The starting design is a 90-residue minibinder that rests its first two helices against a putative plasmid stabilisation system protein from Streptococcus.

Target sequence: MAYDIYISNKAEQDLDEIYNYYLTEFSHSSAQKVIESLQSAISILEISPEGYVDFDDRVGRKLFPEGQLRMIPSKHFIVFYLIRQSRVDILRIRSTKTDYLNDLENLFNNIL

Starting design: DDDDDDDANATSWERWKRAYAVVMRIADASPNAREAAEIFARVRAAYRERRSAESTRYLRRIFSTYLTGAEARERRERRRRGRGGGRRRR

Backbone model:
């Protein structure tokens, strides 16, 4: 494994909200499946963190000078993560329906 | 506490995965989605409050307490079924 993965408090809260939403609006099986899907996507970052979308490029500036800010896009969710040396920090997990590009301050406020 | 060594060396992501595995087992044992959501909220709140090796010990204690309560409920349901039937989930 090339990278150790860490998760921020905000990203943990995001996952809690996702799990709870699917649990109450659909079923335990649906909630479990969505969390497992996100776990699988994040686990790939241990090996291949540099293969996904460069978010600093997308927004046109470097939001965290200490590393490379990237995102895993998918049909329903986007995982934002920061590559620093030999570690990856999962910063946020947001619905693709969220207007995250127009609220960057809220997206990463108090994250690190 | 021997389990502390594993958690002390684990990343926050590894600790999260272990905590969620516990939560999902508790939810599977719950009789309905609302009770599962209530237990999830309590277990996760306790975990977030104590984000460290101490958090893992605390989560385990909560999980043990829940399993003991679930076992007691299951025993009561079996007794009720023996007298007149029950609706215990299987």
């Amino acid at each position: 494994m090339a990278y150790d993965i860490y998760i921020s408090n905000k990203a943990e809260q995001d996952l809690d909200e996702i799990y709870n939403y699917y649990l109450t609006e659909f079923s335990h099986s649906s909630a479990q499946k969505v969390i497992e899907s996100l776990q699988s996507a994040i686990s790939i970052l241990e090996i291949s963190p540099e293969g996904y979308v460069d978010f600093d490029d997308r927004v046109g500036r470097k939001l965290f000078p200490e590393g490379q800010l990237r995102m895993i896009p998918s049909k329903h969710f986007i995982v934002f993560y920061l590559i620093r040396q030999s570690r990856v920090d999962i910063l946020r997990i947001r619905s693709t329906k969220t207007d995250y590009l127009n609220d960057l301050e809220n997206l990463f406020n108090n994250i690190l | 506490d021997d389990d502390d060594d594993d958690d002390a060396n684990a990343t926050s992501w590894e600790r999260w995965k272990r905590a969620y595995a516990v939560v999902m087992r508790i939810a599977d044992a719950s009789p309905n989605a609302r009770e599962a959501a209530e237990i999830f909220a309590r277990v996760r709140a306790a975990y977030r409050e104590r984000r460290s090796a101490e958090s893992t010990r605390y989560l385990r204690r909560i999980f043990s307490t829940y399993l003991t309560g679930a076992e007691a409920r299951e025993r009561r349901e079996r007794r009720r079924r023996g007298r007149g039937g029950g609706r215990r989930r299987r």

All structures and binding changes described here come from computational prediction, and none has been measured.

The binder's Thr11 and Ser12 hydrogen-bond to the backbone of a target strand, at Ile5 and Ile7. Further along binder helix 1, Trp13 lies between that strand and the target's Gln39 and Ile42, while Trp16, Tyr20 and Met24 cover a helical surface that includes the target's Leu15, Tyr19 and Ile35. Helix 2 contributes Phe40, and Arg44, Arg48 and the nearby loop residue Arg51 form salt bridges with the target's acidic Glu12 and Asp16. Each new design is made from the best one so far, called the reference, and is compared with it.

I62T+T65A+G69A is predicted to make the binder bind the target better. All three positions lie in binder helix 3, and none touches the target steadily before or after, so the contacts do not explain the gain. Alanine generally favors a helix more than threonine or glycine does, which may help the fold. This design becomes the reference.

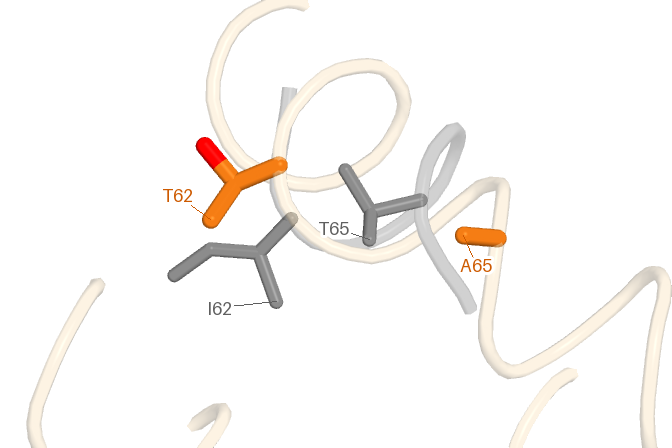
The binder mutations I62T and T65A, with no target residue close enough to draw; in the close-ups, old side chains are gray, new ones orange and target residues blue. These views use one predicted model apiece and draw its polar contacts as dashes; some don't hold up in repeat predictions, and the text doesn't count them.

M24Q+F40Y+T56V+Y58M gives what is likely a poorer binder than the reference. The binder's Met24 reaches the target's Tyr19, Gln32 and Ile35, whereas glutamine keeps only Gln32. Tyrosine at binder position 40 stays against the target's Tyr19 and adds a hydrogen bond to Asp16, and positions 56 and 58 remain away from the interface. The lost nonpolar contact at position 24 may outweigh the new bond. The reference stands.

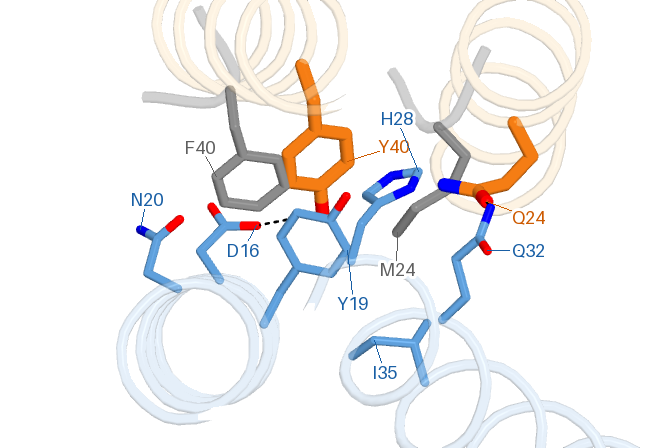
M24Q and F40Y near the target's Asp16, Tyr19, Gln32 and Ile35.

With D28N+R44F+R48A+E71Q, the modelled interaction is severely undermined, and the binder can no longer be placed reliably. In the reference, the binder's Asp28 only grazes the target's His28 and Glu71 has no steady partner, but Arg44 pairs with the target's Glu12 and Asp16, and Arg48 with Asp16. Removing two positive charges from this acidic patch is the most plausible cause. The mutations are discarded.

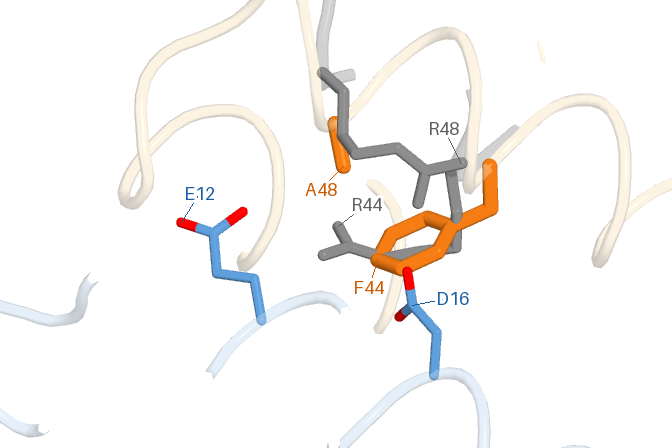
R44F and R48A, laid onto the reference pose, beside the target's Glu12 and Asp16.

Introducing S12L+F40L+R48K decreases the predicted affinity. Leucine at binder position 12 touches the target's Tyr6 but gives up the serine's hydrogen bond to the Ile7 backbone, and the neighboring Thr11 also loses hold of the strand. Leu40 keeps the contacts that phenylalanine made. Lys48, although still positive, loses the salt bridge to the target's Asp16. Either polar loss could account for the decline, and the reference is retained.

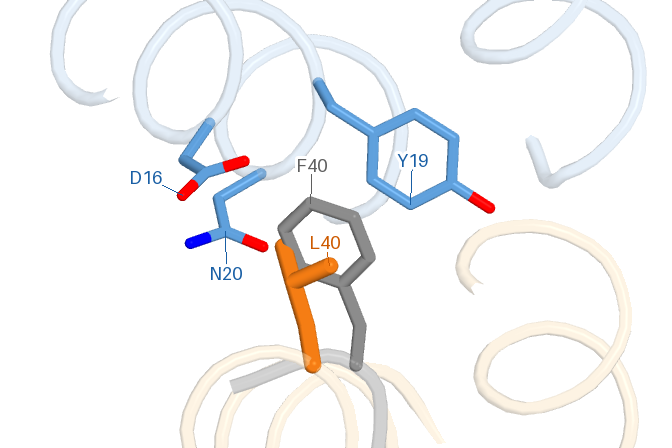
F40L against the target's Asp16, Tyr19 and Asn20.

The modelling suggests that S12L+K17R+R51M greatly hinders recognition of the target, leaving no dependable binding arrangement. The binder again loses the Ser12 hydroxyl, this time along with Arg51, which hydrogen-bonds to the target's Asn9 and pairs with Glu12. The replaced Lys17 makes only marginal contact. Losing two polar anchors together may be too much for this pose, and the design is set aside.

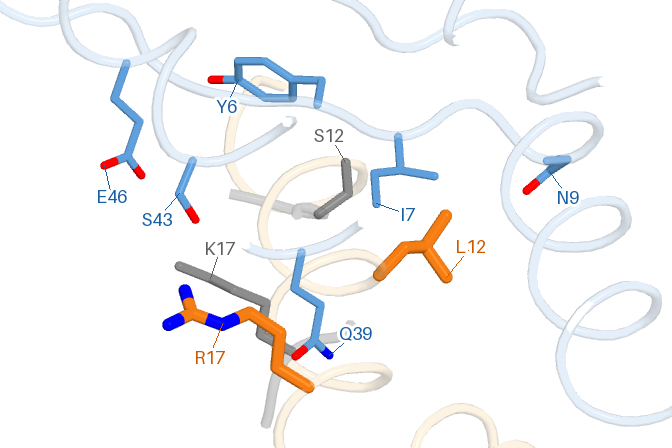
S12L and K17R, shown with the target's Tyr6, Ile7, Asn9, Gln39, Ser43 and Glu46.

The M24E+R51F+T56V+A70V variant is expected to bind far better. Glutamate at binder position 24 gives up methionine's contact with the target's Ile35 but hydrogen-bonds to Tyr19, His28 and Gln32, three side chains able to donate to a carboxylate. Phe51 loses the arginine's links to the target's Asn9 and Glu12, so those are evidently dispensable here, and Val56 and Val70 make no steady contact. The pose also shifts: the binder's Tyr20 trades a hydrogen bond to the target's Asp16 for one to Glu36, Trp16 bonds to Asp16, and the Arg48 salt bridge disappears. The Glu24 network is an attractive explanation, although it cannot be separated from the other mutations. This design is the new reference, and in it helix 3 lies along the target.

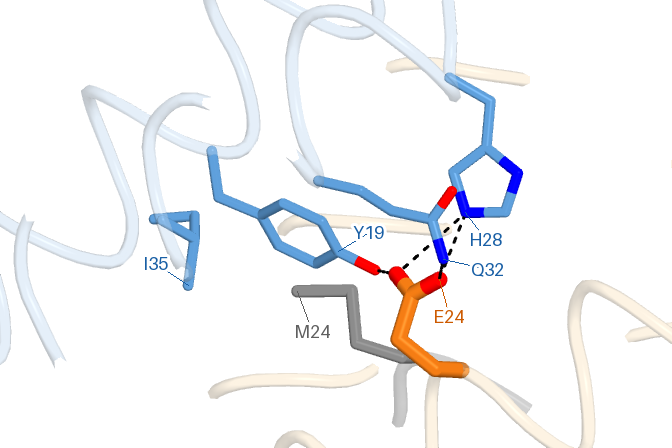
M24E among the target's Tyr19, His28, Gln32 and Ile35.

A72V is predicted to improve binding further. Alanine at this helix 3 position scarcely reaches the target's Thr24, while valine sits firmly against it. The two extra methyl groups probably fill a small gap, and since the mutation is made alone, the gain belongs to it. Val72 is carried forward.

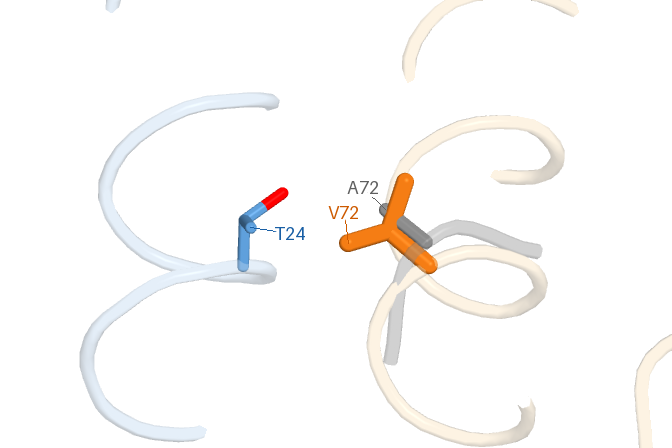
A72V next to the target's Thr24.

Y20L+E24Q+Y58R likely yields a weaker binder than the reference. Leucine at binder position 20 still meets the target's Tyr19 and Ile35 but cannot hydrogen-bond to Glu36. Gln24 keeps only the bond to His28 out of glutamate's three. Arg58 replaces a tyrosine contact with the target's Glu12 by salt bridges to Glu12 and Asp16, yet the pose moves and the binder's Thr11 and Ser12 lose their bonds to the strand. The added charge pairing apparently does not repay these losses, so the reference stays.

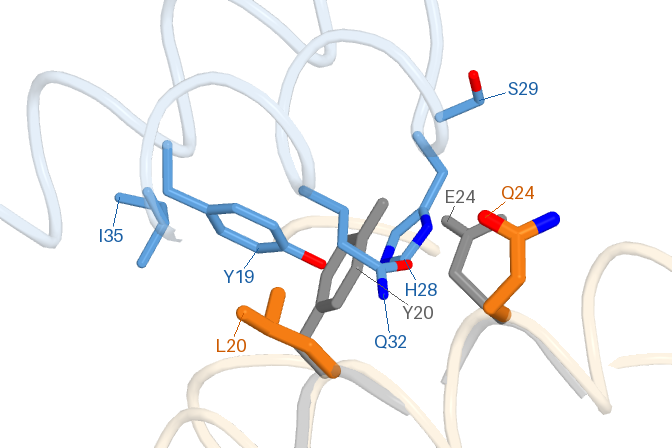
Y20L and E24Q, with the old binder laid onto the new pose, near the target's Tyr19, His28, Gln32 and Ile35.

S12L+R73W sharply weakens the computed interaction. The binder's Arg73, in helix 3, rests against the target's Thr24 and hydrogen-bonds to the backbone of Thr24 and Phe26. Tryptophan has a single side-chain donor and bonds to the Leu23 backbone instead. Meanwhile the binder's Leu12 and Thr11 are left without backbone bonds to the target strand. Both ends of the interface appear to loosen, and neither mutation is kept.

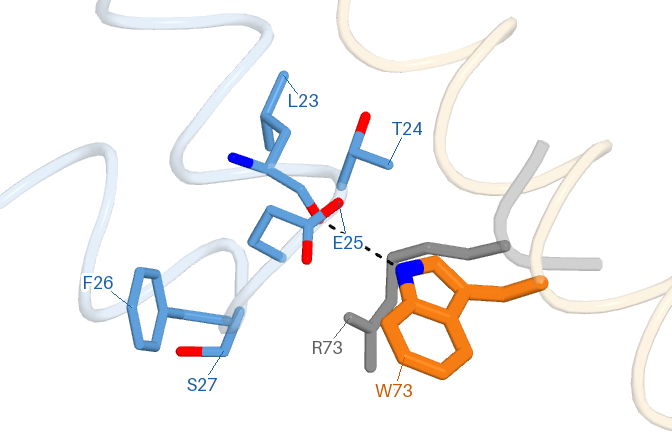
R73W beside the target segment from Leu23 to Ser27.

Introducing T62S+R73G greatly lowers the predicted affinity. The binder's Thr62, out of contact when first introduced, now hydrogen-bonds to the target's Asp16 and touches Tyr19. Serine does neither steadily, perhaps because the threonine methyl helps seat the hydroxyl. Glycine removes all contacts at position 73, and the binder's Thr68 loses its bond to the target's Asn20. Helix 3 seems to lose its grip at several points, and the reference is unchanged.

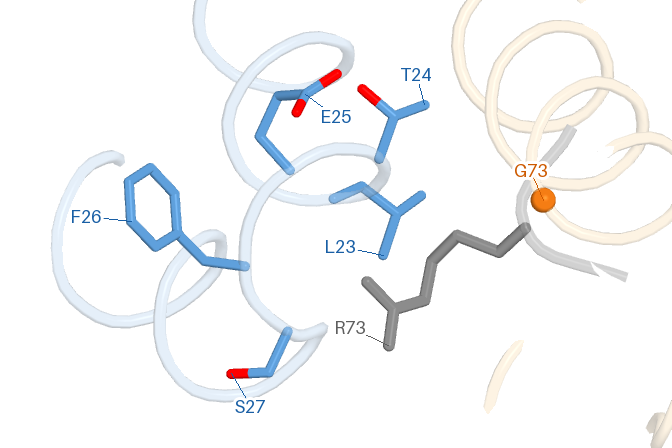
R73G near the target's Thr24, Glu25 and Phe26.

The prediction for S12P+R61T+R76F is that recognition is badly impaired, with no trustworthy placement of the binder. Proline cannot supply the serine's hydrogen bond to the target's Ile7 backbone. The other two mutations remove salt bridges from helix 3, those of Arg61 to the target's Glu12 and Asp16 and that of Arg76 to Glu25. Any of these losses could be responsible, and the design is dropped.

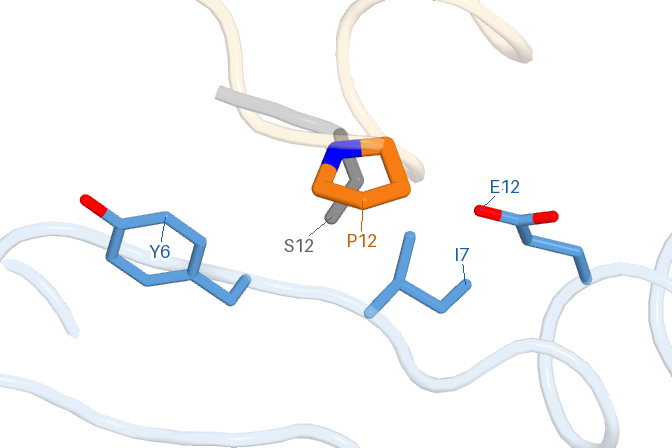
S12P, laid onto the reference pose, near the target's Tyr6, Ile7 and Glu12.

The T11S+S12D+K17Y+E24Y variant is expected to bind far worse. The binder's Ser11 only brushes the target, and Asp12 forms a main-chain hydrogen bond with Ile5 in place of serine's bond to Ile7. Tyr17 gains contact with the target's Ile35, Glu36 and Gln39, while Tyr24 lies against His28 and Gln32 without any of glutamate's hydrogen bonds. The binder's Glu14 also comes close to the like-charged Glu46 of the target. Extra aromatic surface seems a poor exchange for well-matched polar contacts, and the reference is kept.

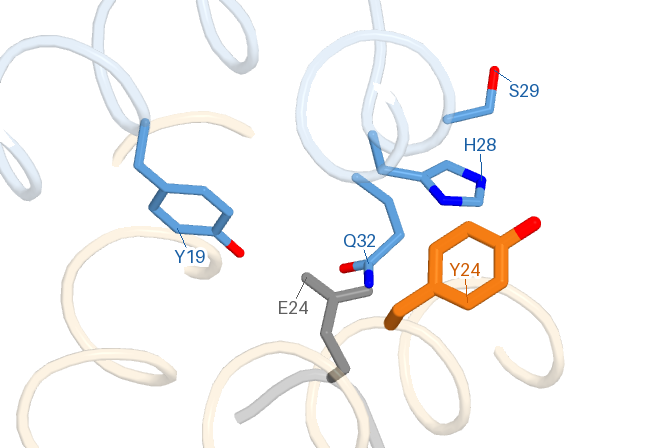
E24Y among the target's Tyr19, His28, Ser29 and Gln32.

A10L+R15K is predicted to strengthen binding. Neither binder position, one in the loop before helix 1 and one within that helix, touches the target steadily in either form. The binder's Arg61 gains a hydrogen bond to the target's Asn9, but Trp13 and Trp16 lose some contacts, including the Trp16 bond to Asp16. These mixed changes offer no clear explanation. The design becomes the reference.

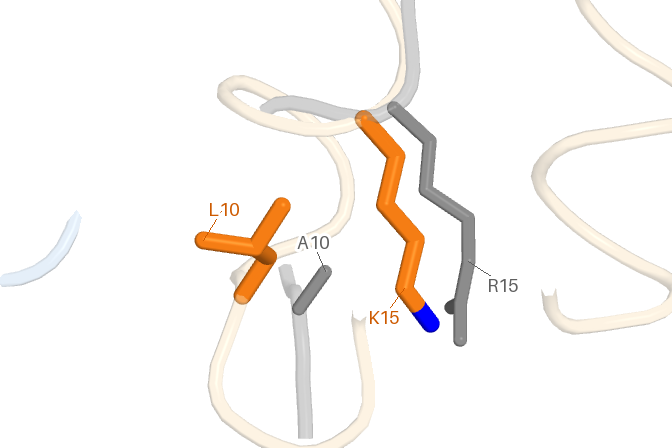
A10L and R15K, with no target residue close enough to draw.

A27G+R73Y gives what is likely a much poorer binder. Glycine removes a faint contact between binder position 27 and the target's His28, and may destabilize helix 1. Tyr73 makes none of the arginine's backbone hydrogen bonds, and the binder's Ala69 loses contact with the target's Thr24. Position 73 is the likelier source of the damage, and both mutations are discarded.

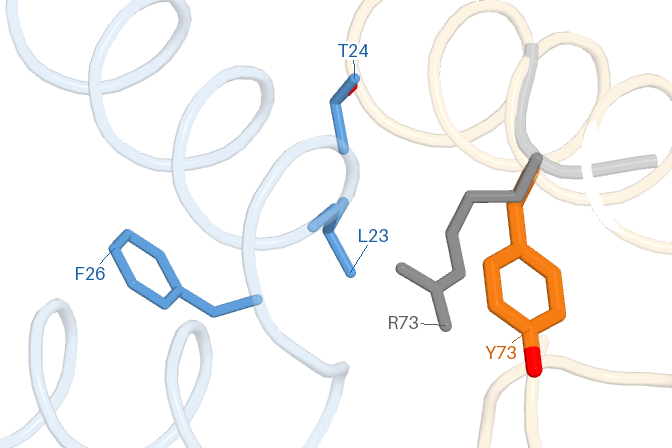
R73Y near the target's Leu23, Thr24 and Phe26.

With R73Q alone, the modelled interaction is undermined. Glutamine keeps the contact and backbone hydrogen bond with the target's Thr24 but loses the bond to Phe26. This isolates a preference for arginine, whose length and multiple donors presumably let it span both backbone groups. Partial mimicry may also explain why the decline is smaller than in the designs carrying tryptophan, glycine or tyrosine here, although those had a second mutation. Arg73 stays.

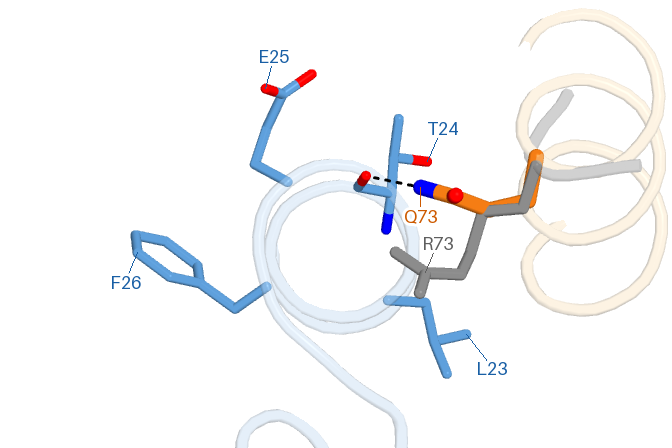
R73Q beside the target's Leu23, Thr24, Glu25 and Phe26.

Introducing W16F greatly decreases the predicted affinity. Phenylalanine at this helix 1 position still touches the target's Glu12 and Leu15, but it loses Gln39 and meets Ile7 instead. The binder's Lys17 and Tyr20 pick up new contacts, while Thr11 loses its contacts with the target's Asp4, Ile5 and Tyr6. The larger indole ring probably sets the seating of helix 1 and so keeps the preceding loop on the strand. Trp16 is retained.

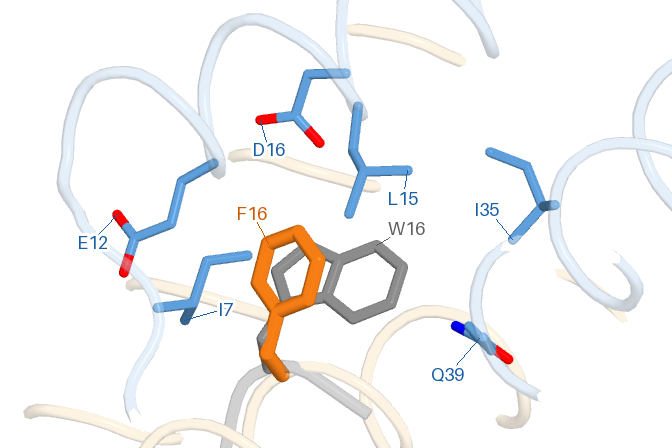
W16F among the target's Ile7, Glu12, Leu15, Asp16, Ile35 and Gln39.

The best design overall is therefore the one completed by A10L+R15K, which also carries I62T+T65A+G69A, M24E+R51F+T56V+A70V and A72V. It is predicted to bind far better than the starting design, through a confidently modelled interface built on helices 1 and 3.

Final design: DDDDDDDANLTSWEKWKRAYAVVERIADASPNAREAAEIFARVRAAYRERFSAESVRYLRRTFSAYLTAVEVRERRERRRRGRGGGRRRR

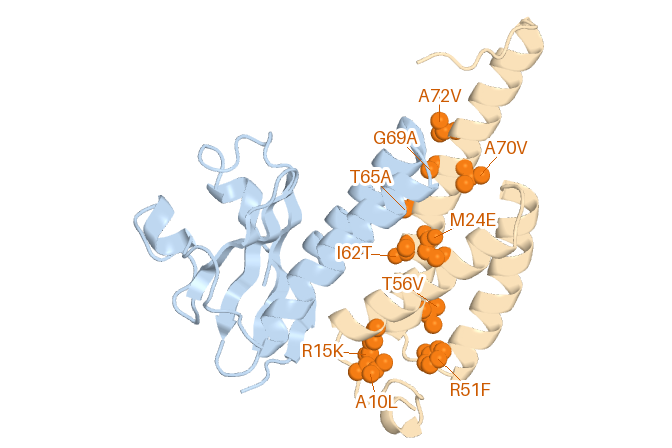
The whole final complex, with the target in pale blue, the binder in pale orange and side chains that differ from the start as orange spheres.

Against this target, the predictions favor a binder that combines an aromatic center with polar anchors at both ends. At the target's strand, they favor small hydroxyl side chains, Thr11 and Ser12, bonded to the backbone. Every design that replaces Ser12 fares worse, though none changes it alone. The center is carried by the binder's Trp13, Trp16 and Tyr20, with phenylalanine an inadequate substitute at position 16. At position 24, the favored design presents a carboxylate to the target's Tyr19, His28 and Gln32.

Along helix 3, the predictions favor Arg61 and Arg76 facing the target's Glu12 and Glu25, Thr62 and Thr68 bonding to its Asp16 and Asn20, and Tyr66 covering its Tyr19 and Leu23. Compact nonpolar residues fit at binder positions 65, 69 and 72, with valine preferred to alanine at 72, and position 73 calls for arginine to engage the target backbone. They disfavor stripping several positive charges from the face that meets the target's acidic residues, and trading well-placed hydrogen bonds for hydrophobic bulk at positions 12, 24 and 73.